Interviewer: The target is citrate lyase holo-[acyl-carrier protein] synthase from an unclassified Vibrio, and the binder is a 64-residue minibinder.

Target sequence: MHSSISLYDSYLCKETRAKKQQQLVKKFKTPVITIKAHMPKELRKNGYVAEIIEQAFQSVKQTLSQQGFIIVASDDHKGFAGEERYLAVQCRSASELKKFMMEIENSHSLGQLMDLNVMDGEGKTISRGSCKMSARKCIICNCPAPECAKRHQHNLEELNARIEQIIEESMVTA

Starting design: NPLPGLSREEIAEVLRELFEMYPDLTTDEATRIIRREAGDNPDFYRLYIEILDEVMEELYYLNQ

The predicted pose of the binder on its target:
Amino acid sequence: MHSSISLYDSYLCKETRAKKQQQLVKKFKTPVITIKAHMPKELRKNGYVAEIIEQAFQSVKQTLSQQGFIIVASDDHKGFAGEERYLAVQCRSASELKKFMMEIENSHSLGQLMDLNVMDGEGKTISRGSCKMSARKCIICNCPAPECAKRHQHNLEELNARIEQIIEESMVTA
Amino acid sequence: NPLPGLSREEIAEVLRELFEMYPDLTTDEATRIIRREAGDNPDFYRLYIEILDEVMEELYYLNQ
Repeated sequence: MHSSISLYDSYLCKETRAKKQQQLVKKFKTPVITIKAHMPKELRKNGYVAEIIEQAFQSVKQTLSQQGFIIVASDDHKGFAGEERYLAVQCRSASELKKFMMEIENSHSLGQLMDLNVMDGEGKTISRGSCKMSARKCIICNCPAPECAKRHQHNLEELNARIEQIIEESMVTA
Repeated sequence: NPLPGLSREEIAEVLRELFEMYPDLTTDEATRIIRREAGDNPDFYRLYIEILDEVMEELYYLNQ
């Protein structure tokens, strides 16, 4: 039971993130990538978030370099769920940038635990649907993750165990 | 308390953020959180639940 959860805390998190993103958009007039990790509360103190963020950042840098896109500024924030990084990127198209970010999420061994958001140079977040990209799947089964939550398909112990397995497998293949 | 005065898009962002903060949160748990926050404000409850349903459908299609 998540009896201590507050909608106000969620509001504060989104407002803080939005301010960081908008500050970069207004100053540099570029799209902004936000790098976050998906991590259950119980696993957040094990250093996994920092590792996922670092690997995501390295993949993003590699992809941007290959496309001739330039990181013109960065910022970070210790959010409720851990570190978040923000990159202002000179690129041809924010939609194209989002497609490359989703390709990282789809192909990287830790990709299911990454959240690579793109805000365009006008401050609008680009959704996966607007880019016609495939959705994430539940890490335990092939159901979409929100559908698993709606149907109570998995308990927290199963989720935590699967996440740790994904991380361990990535370290072996890295 | 800014929550009663948020626009529909702001409410959607709050609810998306809730599921990012708590990826294991169920729809039923989210409904209970909304009911608790609404207290005896039925317009708050109705609006937030309507947008919760929209967000869950959006996340389902986007996470496909």

How does the binder sit?

Designer: The structures here are computed, and each edit's effect is inferred from the predicted interface, with nothing measured. The binder has three helices. Its opening loop and first helix lie along the target helix carrying L7, S10, Y11 and K14, while binder E13 and E17 form salt bridges with target K14 and R17. Binder M21 and Y22 meet target F80, and the following loop brings binder D24 near the like-charged target E42. The second and third helices help cover target L7.

Interviewer: What does Y60E/L62Q do, near the end of the third helix?

Designer: It underperforms badly in silico, with no reliable pose. Binder Y60 only grazed target P146, and L62 grazed target R136. Both replacements are more polar, but such marginal contacts don't explain the size of the drop.

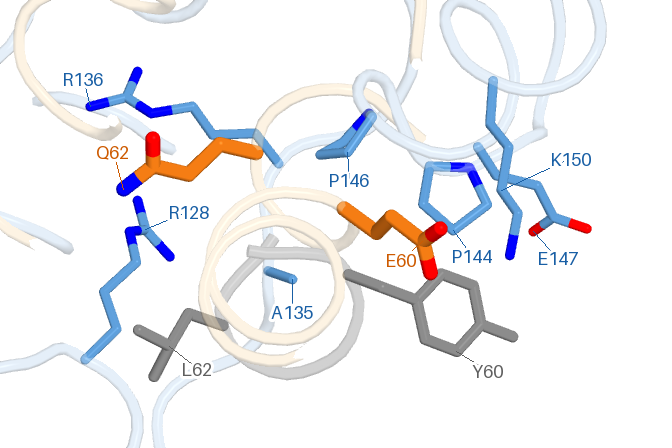
Y60E/L62Q overlaid on the starting pose near target R136, P146 and K150, with old side chains gray, new ones orange and target residues blue. Dashes in these pictures mark polar contacts in a single prediction; a bond that most other predictions lack is treated as absent in the text.

Interviewer: And Y22N/R36Y/L62V?

Designer: That ranks worse, and the pose shifts. Binder N22 keeps target I5 but loses F80, which the tyrosine ring reached. Y36 lacks the arginine's hydrogen bond to the backbone of target I5, and V62 makes no lasting contact. The first helix also loses its backbone hydrogen bonds to target S10. Any of the edits could contribute.

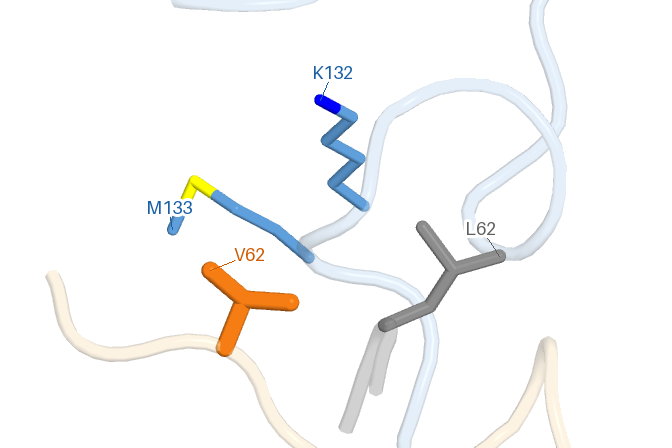
L62V near target K132 and M133, with the old binder overlaid on the new pose.

Interviewer: How about L25G/L62M?

Designer: Predicted binding is sharply reduced, and no placement is convincing. Binder L25 rested against target H2. Glycine removes that side chain and may loosen the loop, a plausible cause, though the edit at the peripheral position 62 can't be excluded.

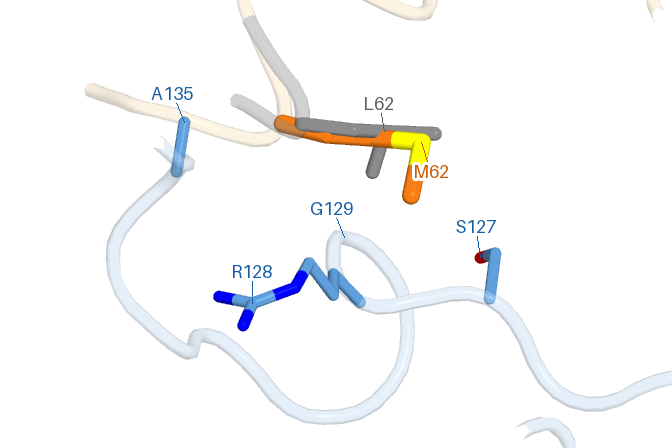
L62M overlaid on the earlier pose near target R128, G129 and A135.

Interviewer: What happens with Y22H/D24Y, in the loop after the first helix?

Designer: It comes out far ahead in the prediction and becomes the current lead. Binder D24 put a negative charge beside target E42. Y24 instead hydrogen-bonds to E42 and adds packing on P40, while keeping L156. Binder H22 gives up target F80, keeps I5, reaches K41 and also hydrogen-bonds to E42. Binder M21 gains a backbone-to-backbone hydrogen bond with target K41, although the first helix loses its bonds to S10. Replacing repulsion with hydrogen bonding probably helps, but the edits share the credit.

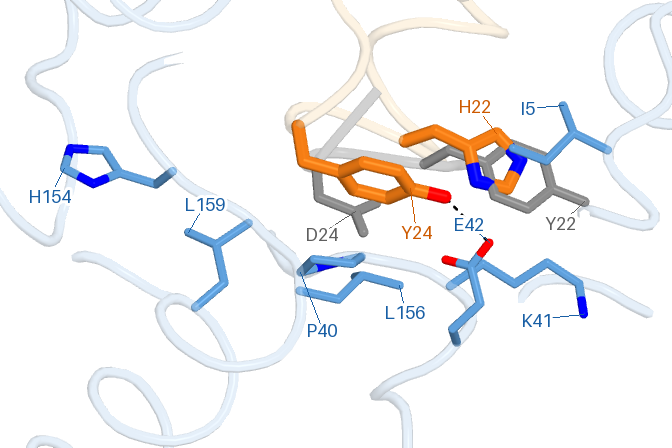
Y22H/D24Y among target I5, P40, K41, E42 and L156.

Interviewer: With that pair carried forward, what about L6I/N63L?

Designer: The modelled interface deteriorates severely, leaving no dependable pose. Binder L6 lay against target Y11, and isoleucine branches closer to the backbone, which may spoil the fit. In the current lead, binder N63 touches target A135 and P146, with a backbone hydrogen bond to A135. Leucine could in principle keep that bond, so the cause is uncertain.

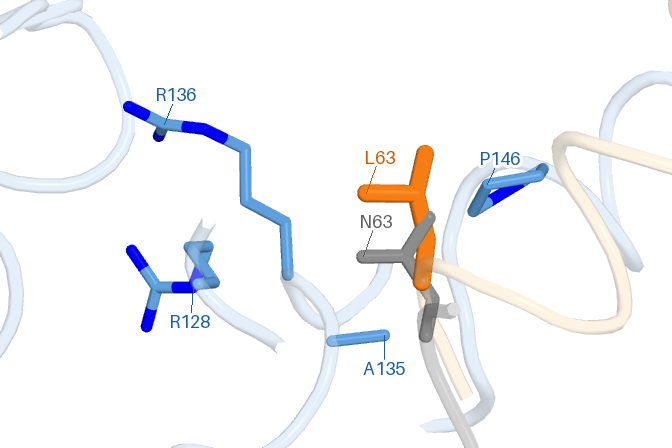
N63L beside target A135, R136 and P146.

Interviewer: What comes of L3R/T26S/R36Y?

Designer: It falls far behind in the prediction, without a settled pose. Binder L3 sat among target L7, Y8 and Y11, a largely nonpolar patch that probably suits leucine better than a charge. T26S trims a residue touching target H152, and R36Y replaces the hydrogen-bond donor to target I5.

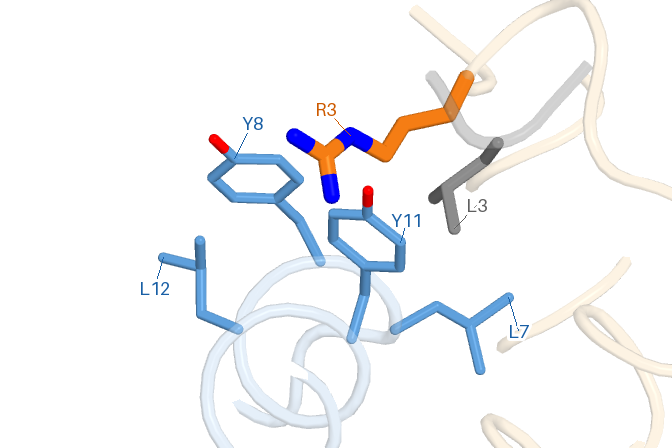
L3R overlaid on the earlier pose beside target L7, Y8 and Y11.

Interviewer: And M21W/R36V?

Designer: That ranks much worse. Binder M21 fitted against target S10, C13 and F80 and held the backbone bond to K41. W21 lies against target R44 and A81 instead, suggesting the rigid ring doesn't fit where flexible methionine did. Binder H22 loses target K41 and its bond to E42, and V36 cannot supply the arginine's bond to target I5.

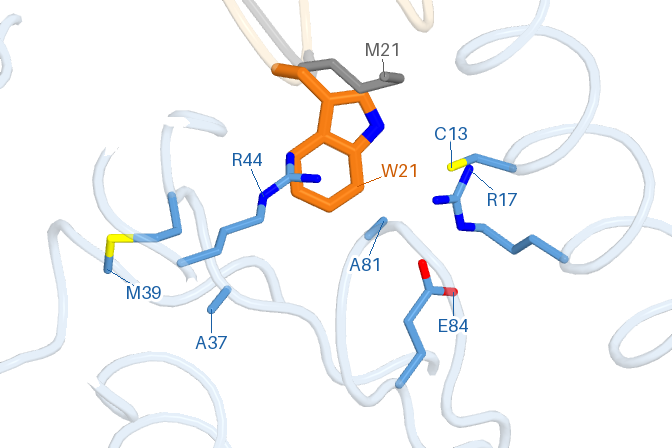
M21W among target C13, R44 and A81.

Interviewer: How does D28L/I34Y fare, in the second helix?

Designer: It underperforms heavily in silico, and the binder has no trustworthy placement. Binder D28 had no regular target partner, and I34 only brushed target L7. A bulky tyrosine might disturb the binder's own packing, but the contacts offer no explanation.

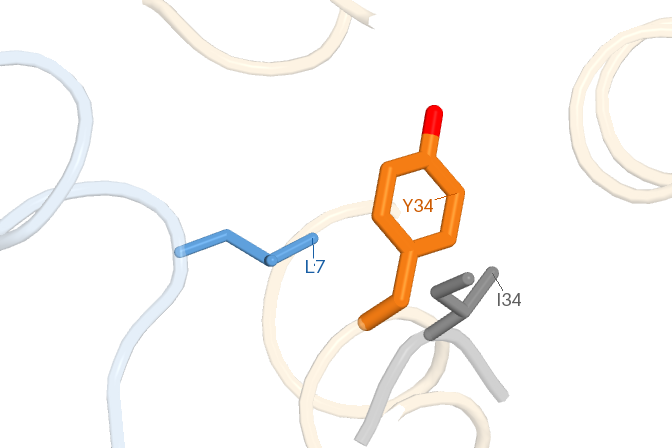
I34Y overlaid on the earlier pose near target L7.

Interviewer: What about E13D/E20M/L62F?

Designer: Predicted binding is greatly reduced, and the binder shifts. The shorter binder D13 still touches target K14 but loses the salt bridge. Binder E20 paired with target K36, whereas neutral M20 only skims that area, and F62 finds no stable partner. The hydrogen bonds to target K41 and E42 go too. The lost salt bridges may outweigh any relief from removing a charge near target D115.

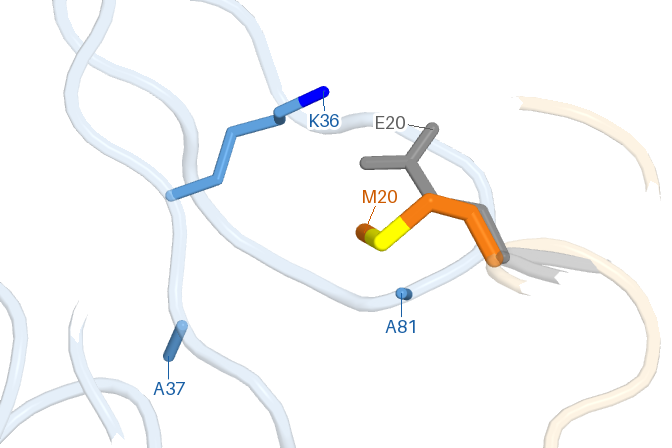
E20M near target K36, A37 and A81, with the old binder overlaid on the new pose.

Interviewer: What does P2I/R32A/E37D do?

Designer: The modelled interface improves, making this the current lead. Binder I2 covers target Y8 and Y11 as proline did, and A32 brushes target M1 where arginine had no consistent contact. D37 keeps the packing on target L7 and adds a hydrogen bond to its backbone, plausibly because a short carboxylate suits the exposed amide at the start of that helix. Binder E20 also gains a hydrogen bond to target H38, F44 reaches target L7 as L18 withdraws, and Y60 meets target K150. No edit is tested alone, so the gain belongs to the set.

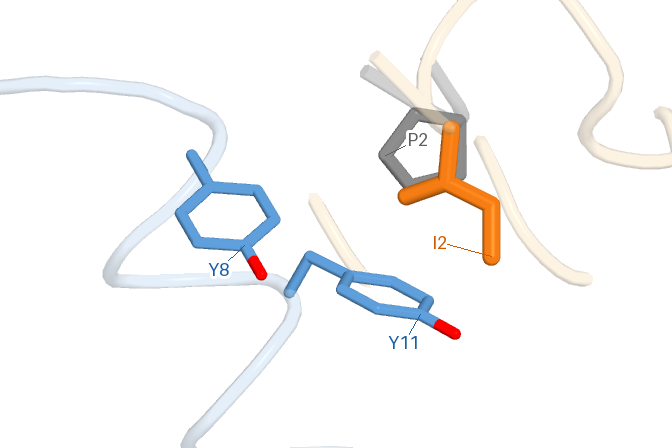
P2I against target Y8 and Y11.

Interviewer: Building on that design, what about E29Q/D37I?

Designer: It ranks far worse and yields no credible pose. Binder D37's side chain could accept a hydrogen bond from the backbone of target L7, which isoleucine's cannot. Binder E29 hydrogen-bonded to target H2, and neutral glutamine may be a weaker partner there.

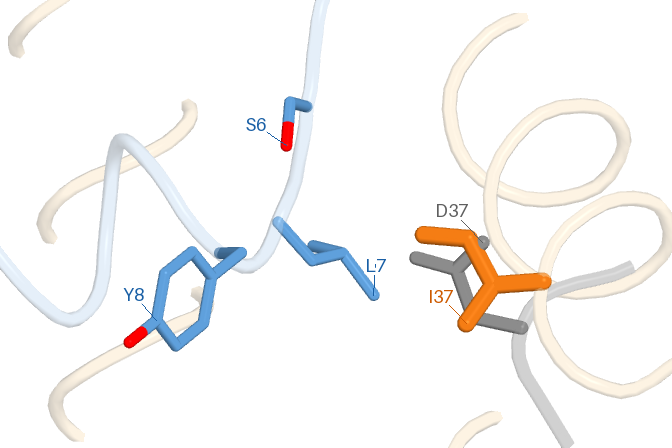
D37I beside target S6, L7 and Y8.

Interviewer: And I2V/L18K?

Designer: That comes out far behind in the prediction, in a shifted pose. The smaller binder V2 loses target Y11 and scarcely reaches Y8. Binder L18 made only glancing contacts, while K18 hydrogen-bonds to target S4 and the I5 backbone and touches L7. Binder E17 gains a salt bridge to target K41, but E20 loses target H38 and M21 loses C13. The new polar bonds apparently don't compensate for the disturbed fit.

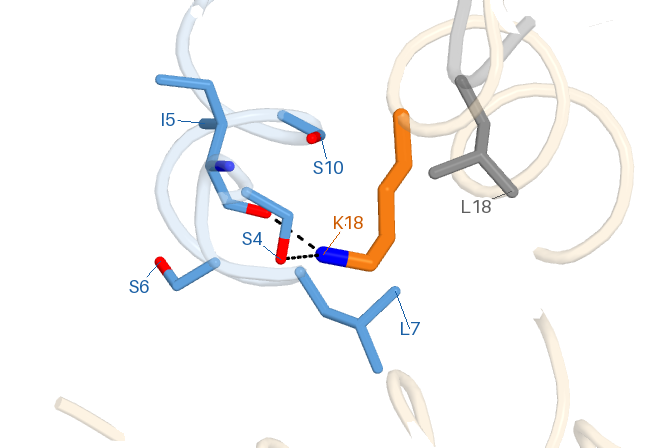
L18K among target S4, I5, L7 and S10.

Interviewer: What does Y60E/L62Q do on the current lead?

Designer: Predicted binding is essentially unchanged, so the edits aren't kept. Binder E60 touches target K150 as tyrosine did and adds a salt bridge, while Q62, unlike leucine, just grazes target G129. The same pair was very costly in the starting design. Perhaps the interface is now secure enough elsewhere to tolerate it.

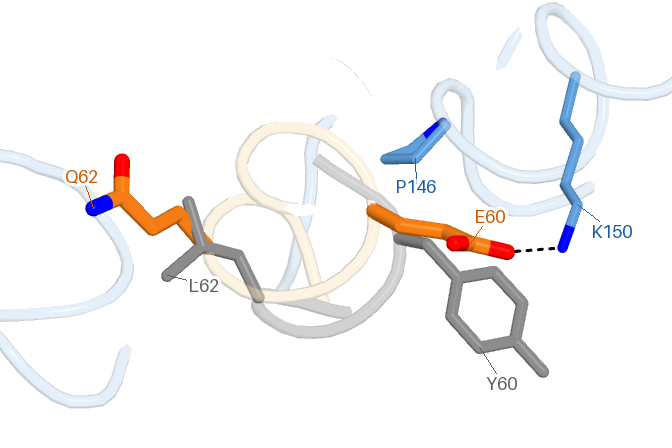
Y60E/L62Q near target P146 and K150.

Interviewer: How about E20D/I33V/L62Q?

Designer: It underperforms in silico. Binder D20 retains the salt bridge to target K36 and stays near D115, but loses the hydrogen bond to H38, probably for lack of reach. V33 still meets target I5 and L7 with a smaller side chain, and Q62 is again marginal. Binder L25 also loses target H2, and Y60 loses target K150.

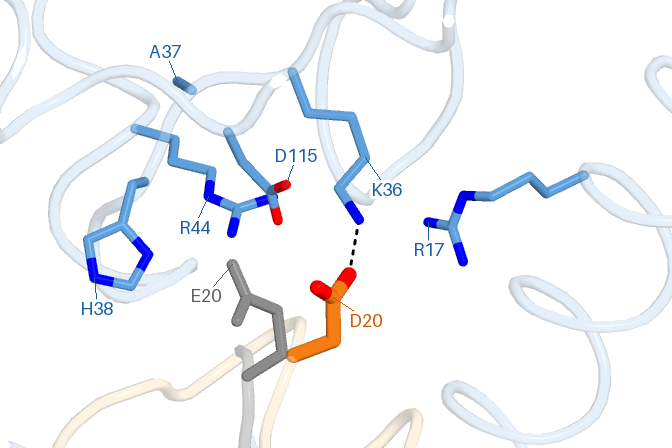
E20D among target K36, H38 and D115.

Interviewer: What happens with V14W/M21V/N63W?

Designer: The modelled interface deteriorates drastically, with no clear pose. Binder V14 nestled against target L7 and Y11, where tryptophan may be too large. Valine at 21 probably can't span target S10, C13, K41 and F80 as methionine did. N63W also adds bulk by target A135, P144 and P146, so there are several suspects.

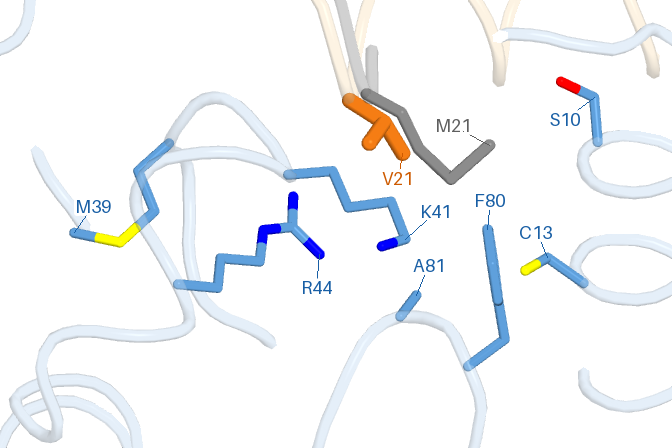
M21V overlaid on the earlier pose among target S10, C13, K41 and F80.

Interviewer: And E17D/L25I?

Designer: Predicted binding is much reduced, and the placement becomes uncertain. Binder E17 lay along target S10, C13 and K14 and formed a salt bridge with R17. Aspartate keeps the charge but may fall short. L25I also reshapes a residue resting on target H2, so either seemingly conservative edit could matter.

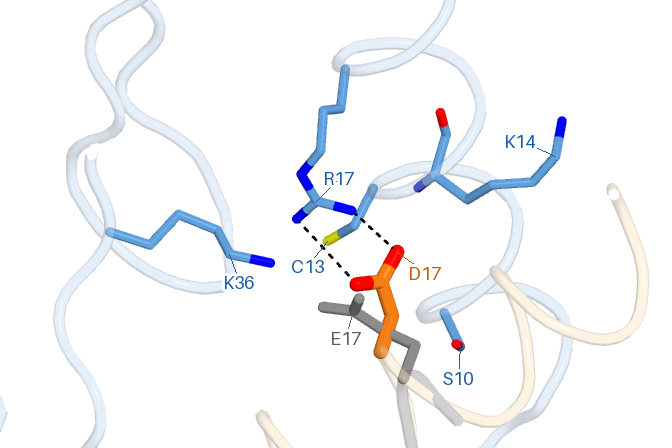
E17D beside target S10, C13, K14 and R17.

Interviewer: What about E20D/I33V with position 62 left as leucine?

Designer: It ranks far worse than the current lead. Binder D20 again lacks the bond to target H38, despite forming salt bridges with both K36 and R17. V33 keeps target I5 and L7, but binder L3 loses target Y11 and P23 moves from target P40 to H38. The contacts don't explain why the drop was smaller with L62Q included.

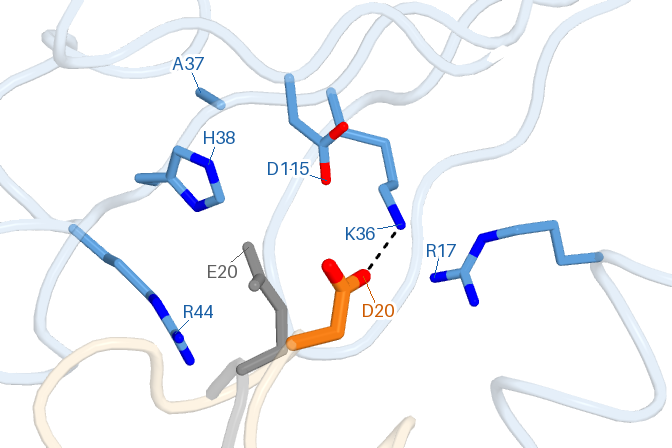
E20D beside target R17, K36, H38 and D115.

Interviewer: What comes of L6W/E10S/E17Y?

Designer: It lands far behind in the prediction. Binder W6 still touches target Y11, but I2 loses target Y8 and Y11, and L3 loses target L7, perhaps crowded out by the ring. Binder S10 removes the like charge near target E15. Y17 keeps the glutamate's packing but cannot form its salt bridge to target R17, which binder E20 takes up.

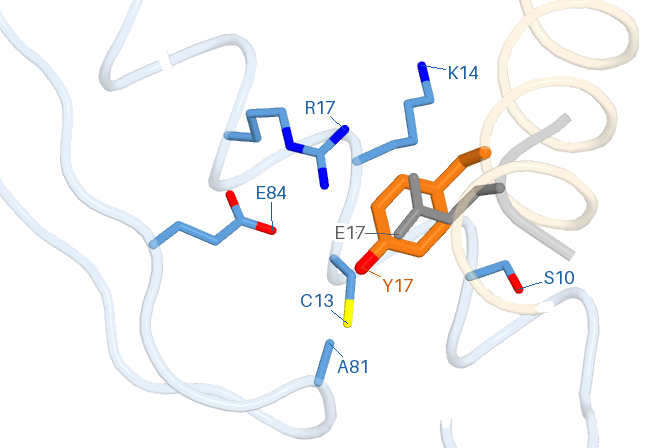
E17Y among target S10, C13, K14 and R17.

Interviewer: And V14Y/M21Q/T26R?

Designer: This underperforms by a wide margin in silico, with no reliable pose. Binder V14's place against target L7 and Y11 again receives a large ring. Glutamine at 21 has roughly methionine's length but brings a polar tip toward target C13 and F80, and arginine replaces the compact threonine beside target H152. Their effects can't be separated.

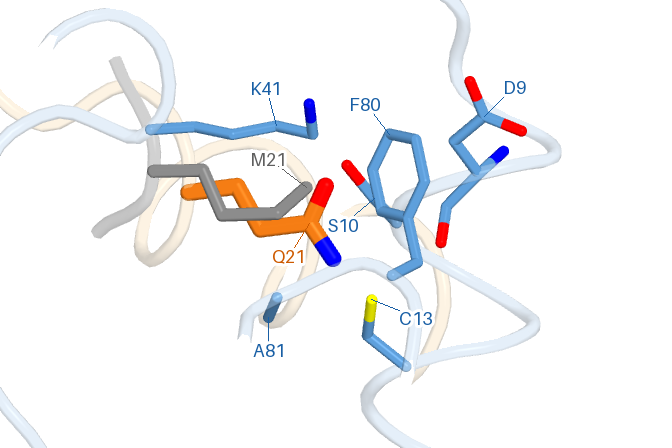
M21Q overlaid on the earlier pose among target S10, C13, K41 and F80.

Interviewer: Which design is best overall?

Designer: The one combining Y22H/D24Y with P2I/R32A/E37D. It far outperforms the start in silico, and its interface is predicted with confidence.

Final design: NILPGLSREEIAEVLRELFEMHPYLTTDEATAIIRRDAGDNPDFYRLYIEILDEVMEELYYLNQ

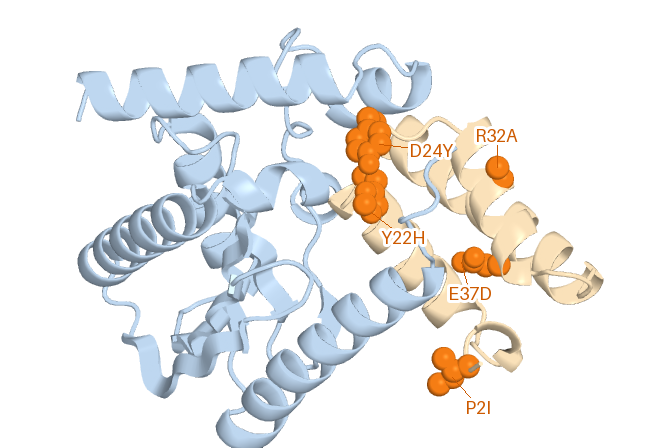
The whole final complex, with the target pale blue, the binder pale orange and the side chains that differ from the start as orange spheres.

Interviewer: So what does this target want from a binder?

Designer: The predictions favor nonpolar cover for target I5, L7, Y8 and Y11, supplied by binder I2, L3, L6, V14 and I33, with F44 and Y48 alongside. They favor flexible methionine at binder 21 against target C13 and F80, and hydrogen-bonding rings at 22 and 24 facing target E42, with L25 and E29 meeting target H2. Glutamates at binder 13, 17 and 20 have the reach for target K14, R17, K36 and H38, while binder R36 and D37 bond to the target backbone at I5 and L7.

They disfavor an acid at binder 24, shortened glutamates, large rings at 6, 14 or 21, and positive charges at 3 or 18. An extra salt bridge is no guarantee of a better prediction. Since every design combines edits, these preferences for individual positions remain inferences.